# Antibody Fv variants against a bacterial DUF3572 domain-containing protein

Target, a bacterial DUF3572 domain-containing protein: MDKEIAETRALEILTWLLSEDDLIQVFMGTTGASRDDIRSNALNHNFLISILDFVLMDDSWVLSCSKFIDTDPSQIKMIRLSLDGGEEVNWT

Starting Fv, numbered sequentially along each chain: VH: QITLKESGPTLVKPTQTLTLTCSFSGFLHFSDGTSDGWIRQPPGKALEWLALINYDIPLPHTTSLKTRLTISKDTSKNQVVLTMTNMDPVDTATYYCARLDVKNKRMRNGPDIWGQGTTVTVSS VL: ELVLTQPPSVSAAPGQKVTISCSGSSSDVGFSYVSWYQQLPGTAPKLLIYDANKRPSGIPDRFSGSKSGTSATLGITGLQTGDEADYYCGTKGPSSIFLVFGGGTELTVL

Computed backbone of the complex, before any changes:
Amino acid sequence: MDKEIAETRALEILTWLLSEDDLIQVFMGTTGASRDDIRSNALNHNFLISILDFVLMDDSWVLSCSKFIDTDPSQIKMIRLSLDGGEEVNWT
Amino acid sequence: QITLKESGPTLVKPTQTLTLTCSFSGFLHFSDGTSDGWIRQPPGKALEWLALINYDIPLPHTTSLKTRLTISKDTSKNQVVLTMTNMDPVDTATYYCARLDVKNKRMRNGPDIWGQGTTVTVSS
Amino acid sequence: ELVLTQPPSVSAAPGQKVTISCSGSSSDVGFSYVSWYQQLPGTAPKLLIYDANKRPSGIPDRFSGSKSGTSATLGITGLQTGDEADYYCGTKGPSSIFLVFGGGTELTVL
Repeated sequence: MDKEIAETRALEILTWLLSEDDLIQVFMGTTGASRDDIRSNALNHNFLISILDFVLMDDSWVLSCSKFIDTDPSQIKMIRLSLDGGEEVNWT
Repeated sequence: QITLKESGPTLVKPTQTLTLTCSFSGFLHFSDGTSDGWIRQPPGKALEWLALINYDIPLPHTTSLKTRLTISKDTSKNQVVLTMTNMDPVDTATYYCARLDVKNKRMRNGPDIWGQGTTVTVSS
Repeated sequence: ELVLTQPPSVSAAPGQKVTISCSGSSSDVGFSYVSWYQQLPGTAPKLLIYDANKRPSGIPDRFSGSKSGTSATLGITGLQTGDEADYYCGTKGPSSIFLVFGGGTELTVL
């Protein structure tokens, strides 16, 4: 997936997350991000990656998200990989 | 009825900063997953999308305009504000604010509500 | 880069029908979400059609939309002199969250 396409899809996923009143609170609690942090970092690729990593933690979130952006659920992982140059990171 | 109205200066000098305000009326809850933005139309030319904000989160713009544009939303005032720096005569256009209904789960829809527009002339 | 192509102008007599086409430059164009806008002289654009074929409240059923492949069509039947306007298609490309507009079509009612 092209990096610009993946960035666009990630911003659509952010829009979905913001529309999920309960889930956005879980995201903020889990990551420590405030609403102001989200506002300041929406263009930051690492922040978009953190959104995708959060959504990928739960299959029901993946399904709801994929319905919102009108894509196959398998594409959520593809978006995540394409944001970071297609590299799945496992650091030491 | 839902009404959008643009306000701001109609004449600016080159290099000045333009600030336009979009005021919304008739909405129950401004933050309920709505997406709002700005579109311009130069005289006799096609529509050009400028900026978009979802809730209070500005969405990035991929054009050369991105360094000149700032969009913000004040939910307490039902207002969306566009700031455009370093104005040039080529920026002379009618500027529209518009709304997209994100709550219908349709990220690909265009604006369903437009303001009446405000004409901004950039004169050297 | 998505480009939407429309005929520059179309014309027909009152009471007749006309179609306006919108063609995408890329096979990745999804016209399932294409919108159509009417811009009467000196006024703001007005939404006529969304989701390719749906009408907002207050839009008469003589305005219709359809899609096929990488193109979309606006149909107008029972033409009235008040339909003289510019008509724009718009859809979202895969690499931008921003709507792309077509160049517009000037409708003249003779």

All structures and changes in binding described here are computed, and none is measured.

## 1. Light Asp28→Asn and Ser96→Thr

Light Asp28→Asn and Ser96→Thr leave computed binding about the same, so the starting design remains the parent. Neither residue at 28 has a steady target contact. Ser96 makes a backbone hydrogen bond to target Thr8, whereas Thr96 only grazes Thr8 and Glu12, suggesting that this bond is dispensable.

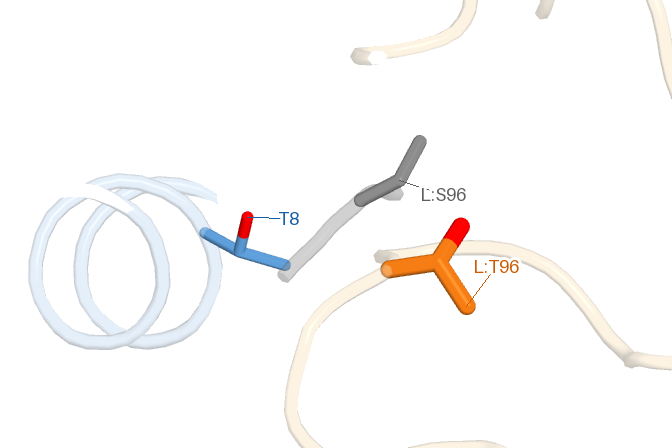
Light Ser96→Thr beside target Thr8, with the old side chain gray, the new one orange and target residues blue. Here and below, any dashes link polar atoms that lie close in one sampled model; the text counts only contacts that most of the models share.

## 2. Heavy Met107→Asn

With heavy Met107→Asn, computed binding is essentially unchanged, and the parent stays. Methionine in CDR-H3 rests against target Thr15, while the shorter, polar asparagine finds no lasting partner. That packing appears to contribute little in this parent.

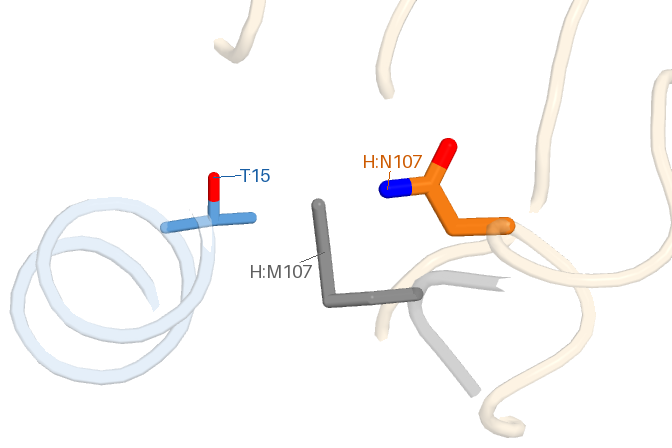
Heavy Met107→Asn near target Thr15, with the old binder laid onto the new pose.

## 3. Heavy Met107→Phe and light Ser95→Pro

Pairing heavy Met107→Phe with light Ser95→Pro keeps computed binding level, and neither is retained. The phenyl ring lies against target Glu12 instead of Thr15. In CDR-L3, proline gives up serine's marginal contacts with target Glu4, Ile5 and Thr8.

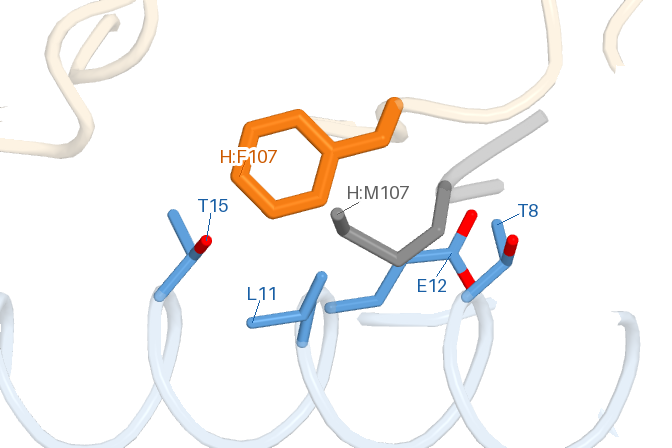
Heavy Met107→Phe near target Thr8, Leu11, Glu12 and Thr15, with the old binder superimposed on the new pose.

## 4. Heavy Asp56→Pro and light Lys92→Arg

After heavy Asp56→Pro and light Lys92→Arg, computed binding goes down, and the pair is dropped. In the parent, Asp56 forms salt bridges with target Arg35 and Arg39, while Lys92 pairs with target Glu12 near the like-charged Arg9. The variant cannot be placed reliably. Removing the carboxylate that serves two arginines is a plausible cause, although neither mutation is tested alone.

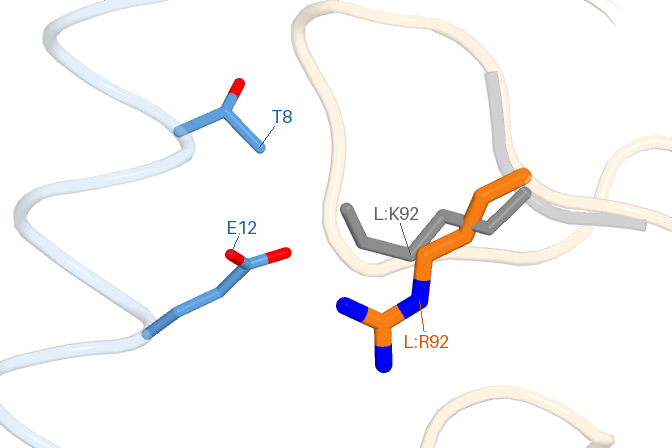
Light Lys92→Arg near target Thr8 and Glu12, with the variant laid onto the parent's pose.

## 5. Heavy Tyr55→Arg and Ile57→Pro

Heavy Tyr55→Arg with Ile57→Pro sends computed binding down, so the parent stands. Tyr55 normally lies against target Leu18 and Arg35, and Ile57 against Leu18, Ile38 and Arg39. The variant's pose is uncertain. Arginine may be repelled by this basic patch, and proline may cost hydrophobic packing or distort CDR-H2.

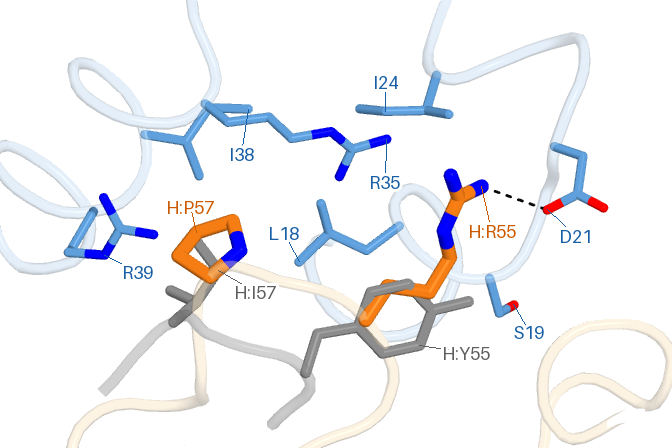
Heavy Tyr55→Arg and Ile57→Pro, with target residues including Leu18, Arg35, Ile38 and Arg39.

## 6. Heavy Asn54→Thr and Arg106→Thr

With heavy Asn54→Thr and Arg106→Thr, computed binding goes up, and this variant becomes the parent. Position 54 exchanges a hydrogen bond to target Thr15 for packing against Leu18, which suits threonine's methyl group. Arg106 has no stable contact, whereas Thr106 brushes target Phe68. Light Ser95 also settles against target Glu4. The added packing may explain the gain, but the credit cannot be divided between the mutations.

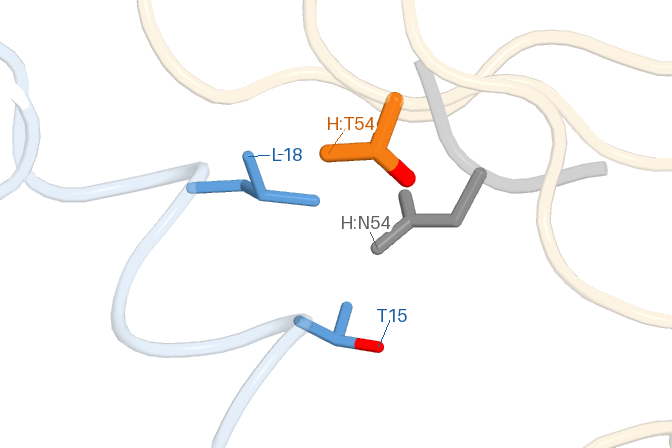
Heavy Asn54→Thr beside target Thr15 and Leu18.

## 7. Heavy Ser31→Tyr and light Ser95→Thr

Heavy Ser31→Tyr and light Ser95→Thr move computed binding up, and both are carried forward. Position 31 in CDR-H1 only skims target Asp21 before and after. Thr95, like the parent's serine, contacts target Glu4 and hydrogen-bonds through its backbone to Thr8. These unchanged contacts do not explain the improvement.

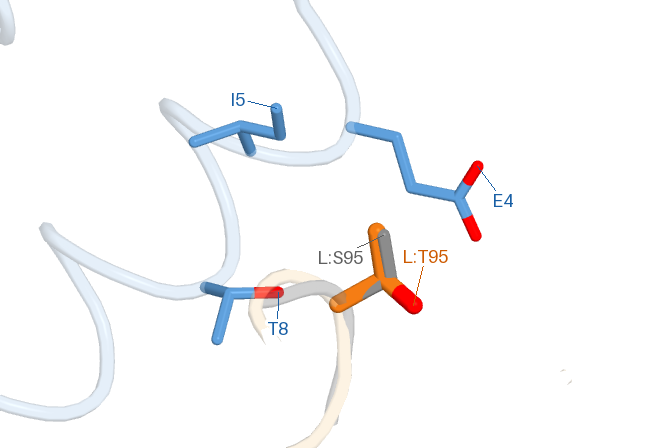
Light Ser95→Thr beside target Glu4, Ile5 and Thr8.

## 8. Heavy Arg108→Gln and light Ser96→Pro

When heavy Arg108→Gln joins light Ser96→Pro, computed binding goes down sharply, and the parent is kept. In that parent, Arg108 forms a salt bridge with target Glu12, hydrogen-bonds to the backbone of Phe68 and Ile69, and leans on Ile69, despite the nearby Arg9. Ser96 scarcely reaches target Thr8. No dependable pose emerges for the variant. Glutamine lacks arginine's charge and reach, and proline restricts the CDR-L3 backbone, so either could be responsible.

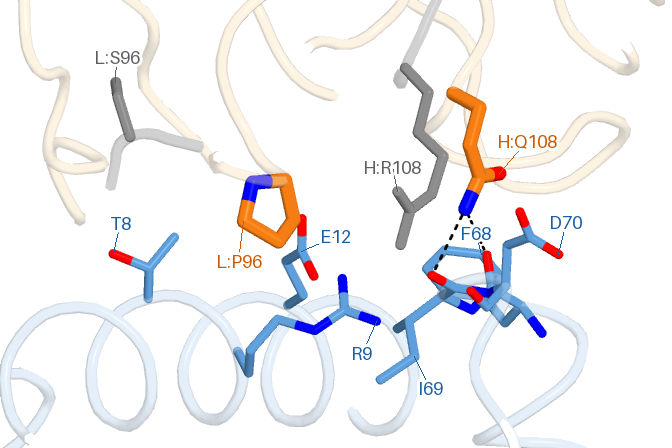
Heavy Arg108→Gln and light Ser96→Pro with target Thr8, Arg9, Glu12, Phe68, Ile69 and Asp70.

## 9. Heavy Tyr31→Phe and light Ser96→Gly

Heavy Tyr31→Phe plus light Ser96→Gly takes computed binding far down, and both are discarded. Their faint contacts, with target Asp21 and Thr8 respectively, disappear, as does the backbone hydrogen bond from light Thr95 to target Thr8. Glycine may loosen CDR-L3 and so unseat its neighbour, though a role for the missing tyrosine hydroxyl cannot be excluded.

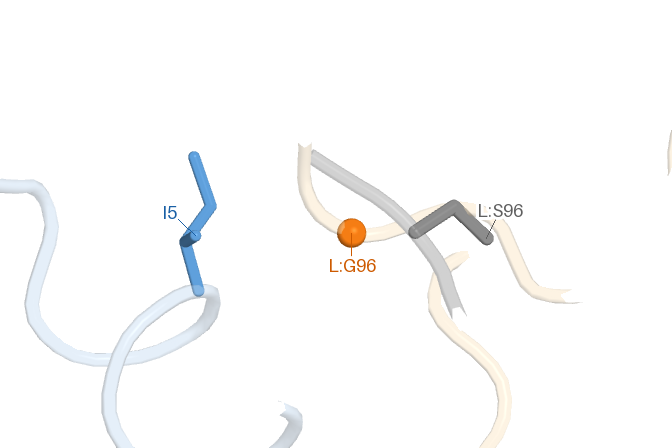
Light Ser96→Gly with target Ile5, the old binder being overlaid on the new pose.

## 10. Light Thr95→His

Light Thr95→His brings computed binding down, so threonine stays. The backbone hydrogen bond to target Thr8 survives, but packing moves from target Glu4 to Ile5. The larger imidazole ring seems to fit this end of the helix less well than a compact side chain.

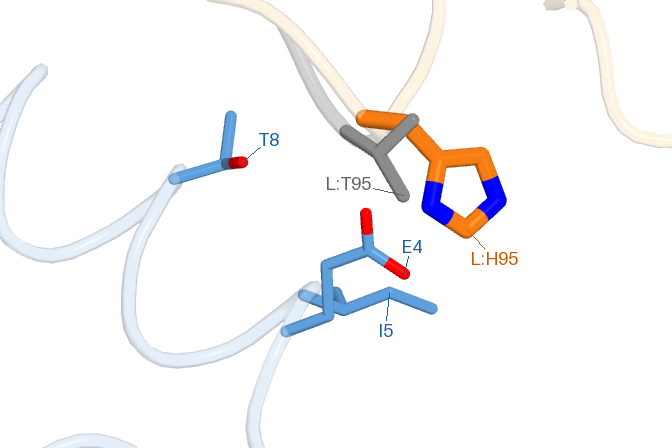
Light Thr95→His beside target Glu4, Ile5 and Thr8.

## 11. Heavy Val102→Tyr

With heavy Val102→Tyr, computed binding goes up, giving a new parent. Valine contacts target Ser19 and Phe68, whereas tyrosine spans Thr15 and Phe68. Two hydrogen bonds between backbones also appear, joining heavy Gly33 to target Ser19 and heavy Met107 to target Phe68, and Met107 gains contact with target Glu12. The gain belongs to this one mutation, perhaps because the broad ring fills the space between two target helices and helps seat the nearby loops.

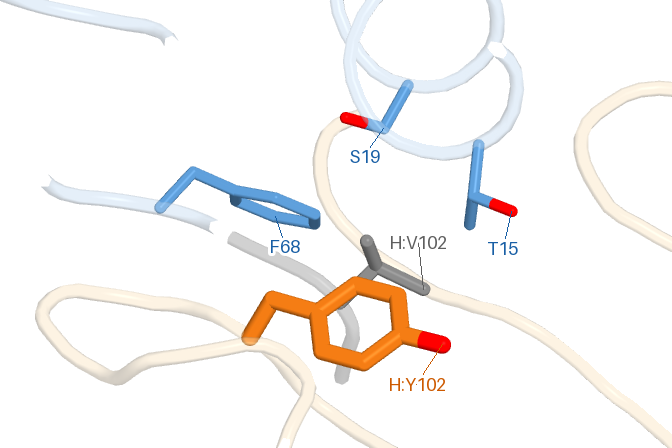
Heavy Val102→Tyr among target Thr15, Ser19 and Phe68.

## 12. Heavy Leu59→Gly and light Lys92→Tyr

Heavy Leu59→Gly and light Lys92→Tyr drive computed binding steeply down and are not kept. Leu59 sits against target Thr15, but glycine hardly reaches Thr15 or Leu11, and heavy Met107 loses its Thr15 contact too. Tyr92 lacks even lysine's slight contact with target Glu12. Thinner packing around Thr15 is a likely contributor, and the lost positive charge may add to it.

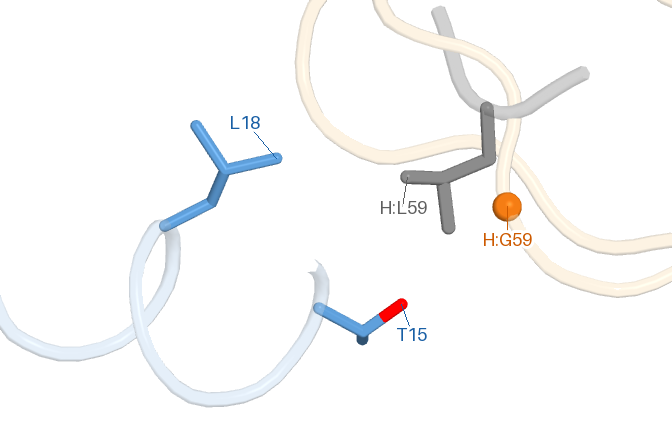
Heavy Leu59→Gly beside target Thr15 and Leu18.

## 13. Heavy Met107→Phe

Heavy Met107→Phe, now on its own, makes no appreciable difference to computed binding, and methionine remains. Both residues contact target Glu12, Thr15 and Phe68 and make the same backbone hydrogen bond with Phe68. Together with steps 2 and 3, this suggests a position tolerant of different side chains.

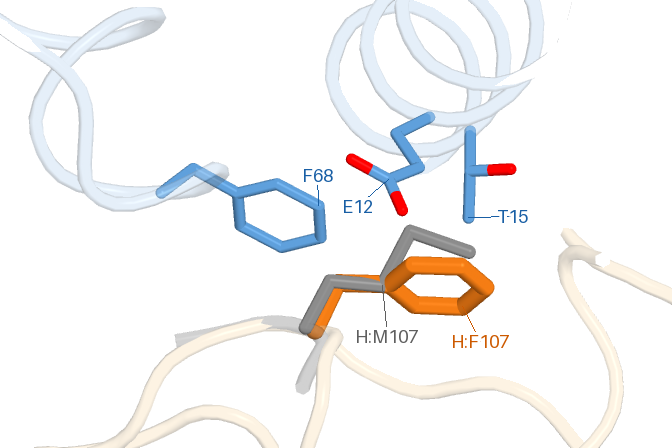
Heavy Met107→Phe among target Glu12, Thr15 and Phe68.

## 14. Light Tyr33→Trp and Ile97→Asn

Following light Tyr33→Trp and Ile97→Asn, computed binding goes down by a wide margin, leaving the parent in place. Tyr33 in CDR-L1 packs against and hydrogen-bonds to target Asp70, which tryptophan only grazes. Polar Asn97 loses isoleucine's hydrophobic contact with target Leu11.

The pose also shifts. Heavy Gly33 and Thr54 lose contacts with target Ser19, and heavy Tyr55 loses its hydrogen bond to target Arg35. New contacts, including a salt bridge from heavy Arg108 to target Asp70, do not compensate. One or both original light residues probably help orient the Fv.

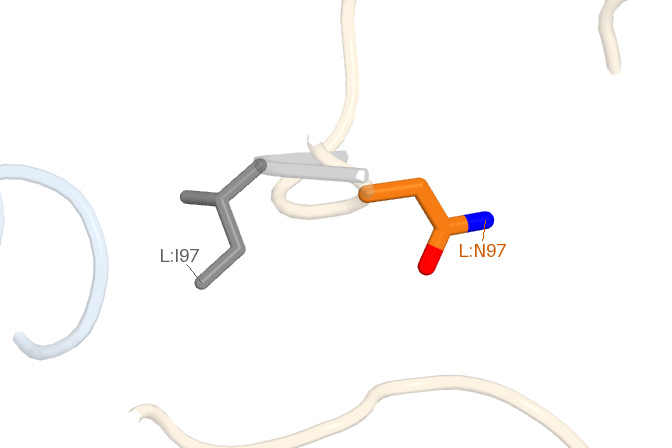
Light Ile97→Asn, with the old binder laid onto the new pose and no target residue near enough to draw.

## 15. Light Pro94→His

Under light Pro94→His, computed binding holds about steady, and the parent is unchanged. Histidine rests on target Ile5 as proline does, so either ring apparently supplies enough surface for this contact.

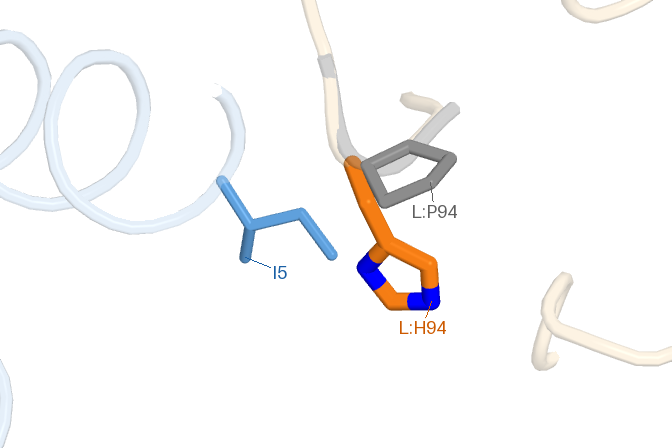
Light Pro94→His beside target Ile5.

## 16. Heavy Pro60→Val and light Thr95→Arg

Combining heavy Pro60→Val with light Thr95→Arg moves computed binding down, and neither is adopted. Pro60 nestles against target Leu11, Ala42 and Leu43, while valine holds none of them. Arg95 keeps threonine's contacts and adds salt bridges to target Asp2 and Glu4 and packing against Ile5. Heavy residues 55 to 57 gain some packing, but heavy Gly33 and Thr54 lose contacts with target Ser19. The vacated hydrophobic patch may outweigh the new salt bridges, or bulk at light 95 may itself be costly, as step 10 suggests.

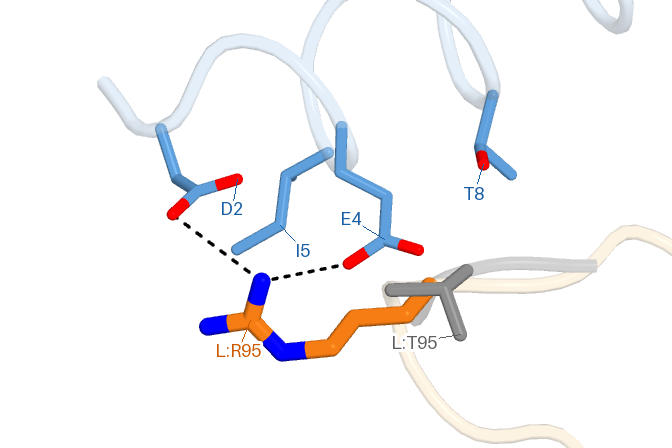
Light Thr95→Arg with target Asp2, Glu4, Ile5 and Thr8.

## 17. Heavy Leu59→Tyr and Tyr102→Leu

For heavy Leu59→Tyr with Tyr102→Leu, computed binding goes down, and the parent stays. Tyr59 adds hydrogen bonds to target Thr15 and packing against Leu18, while Leu102 keeps target Thr15 but loses Phe68. Heavy Gly33 and Thr54 lose their Ser19 contacts, and heavy Tyr55 its hydrogen bond to target Arg35. Given step 11, removal of the ring at 102 is the likelier cause.

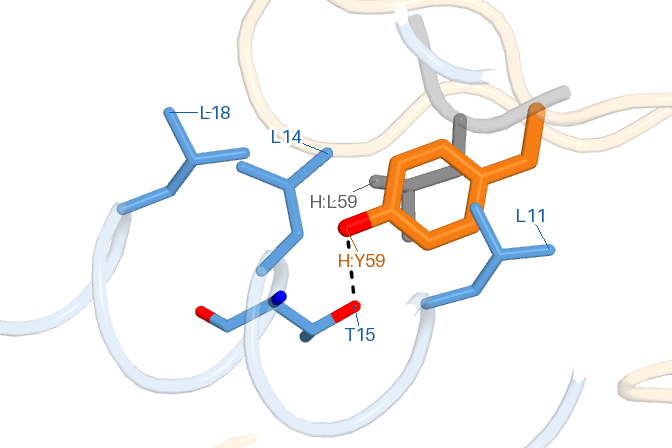
Heavy Leu59→Tyr beside target Leu11, Leu14, Thr15 and Leu18.

## 18. Heavy Thr106→Ile and light Pro94→Trp

Heavy Thr106→Ile and light Pro94→Trp push computed binding far down and are dropped. Thr106 skims target Lys67 and Phe68, and isoleucine only Phe68. Trp94 keeps the contact with target Ile5 and adds Arg9, while heavy Gly33 loses its hydrogen bond with target Ser19. Tryptophan's bulk might displace the Fv where histidine's does not, but the contacts do not explain so large a loss.

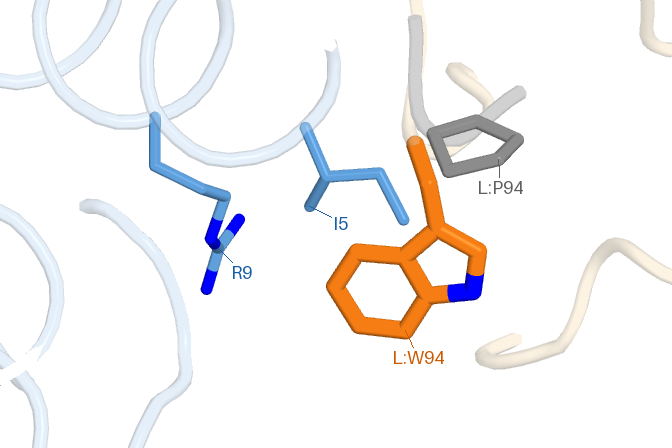
Light Pro94→Trp beside target Ile5 and Arg9.

## The best design and what the predictions favor

The best design is the variant from step 11: VH: QITLKESGPTLVKPTQTLTLTCSFSGFLHFYDGTSDGWIRQPPGKALEWLALITYDIPLPHTTSLKTRLTISKDTSKNQVVLTMTNMDPVDTATYYCARLDYKNKTMRNGPDIWGQGTTVTVSS VL: ELVLTQPPSVSAAPGQKVTISCSGSSSDVGFSYVSWYQQLPGTAPKLLIYDANKRPSGIPDRFSGSKSGTSATLGITGLQTGDEADYYCGTKGPTSIFLVFGGGTELTVL

It carries heavy Ser31→Tyr, Asn54→Thr, Val102→Tyr and Arg106→Thr, with light Ser95→Thr. Its computed binding is far above that of the starting design, and its interface is predicted with moderate confidence.

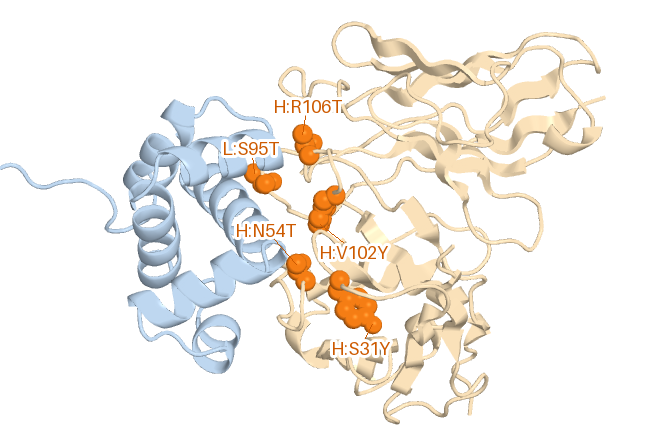
The final complex, with the target pale blue, the binder pale orange and side chains that differ from the start as orange spheres.

The predictions most directly favor tyrosine at heavy 102, spanning target Thr15 and Phe68, and a compact residue such as threonine at light 95, beside target Glu4 and Thr8.

Other preferences rest on paired mutations and are less certain. In heavy CDR-H2, they are an acidic residue at 56 facing target Arg35 and Arg39, with Thr54, Tyr55, Ile57 and Leu59 packing around target Thr15, Leu18 and the arginines. Heavy Pro60 and light Ile97 provide nonpolar cover for target Leu11, and light Tyr33 offers a hydrogen bond to target Asp70. Heavy Tyr31, Thr106 and Arg108 and light Lys92 appear worth keeping, although their final contacts do not show why. Heavy 107 tolerates varied side chains, and light 94 accepts proline or histidine.

The predictions disfavor variants with proline at heavy 56 or 57, glycine at heavy 59, either residue at light 96, tryptophan at light 94, or large side chains at light 95. Added salt bridges and hydrogen bonds do not raise computed binding in variants that give up existing packing around target Leu11 or Phe68.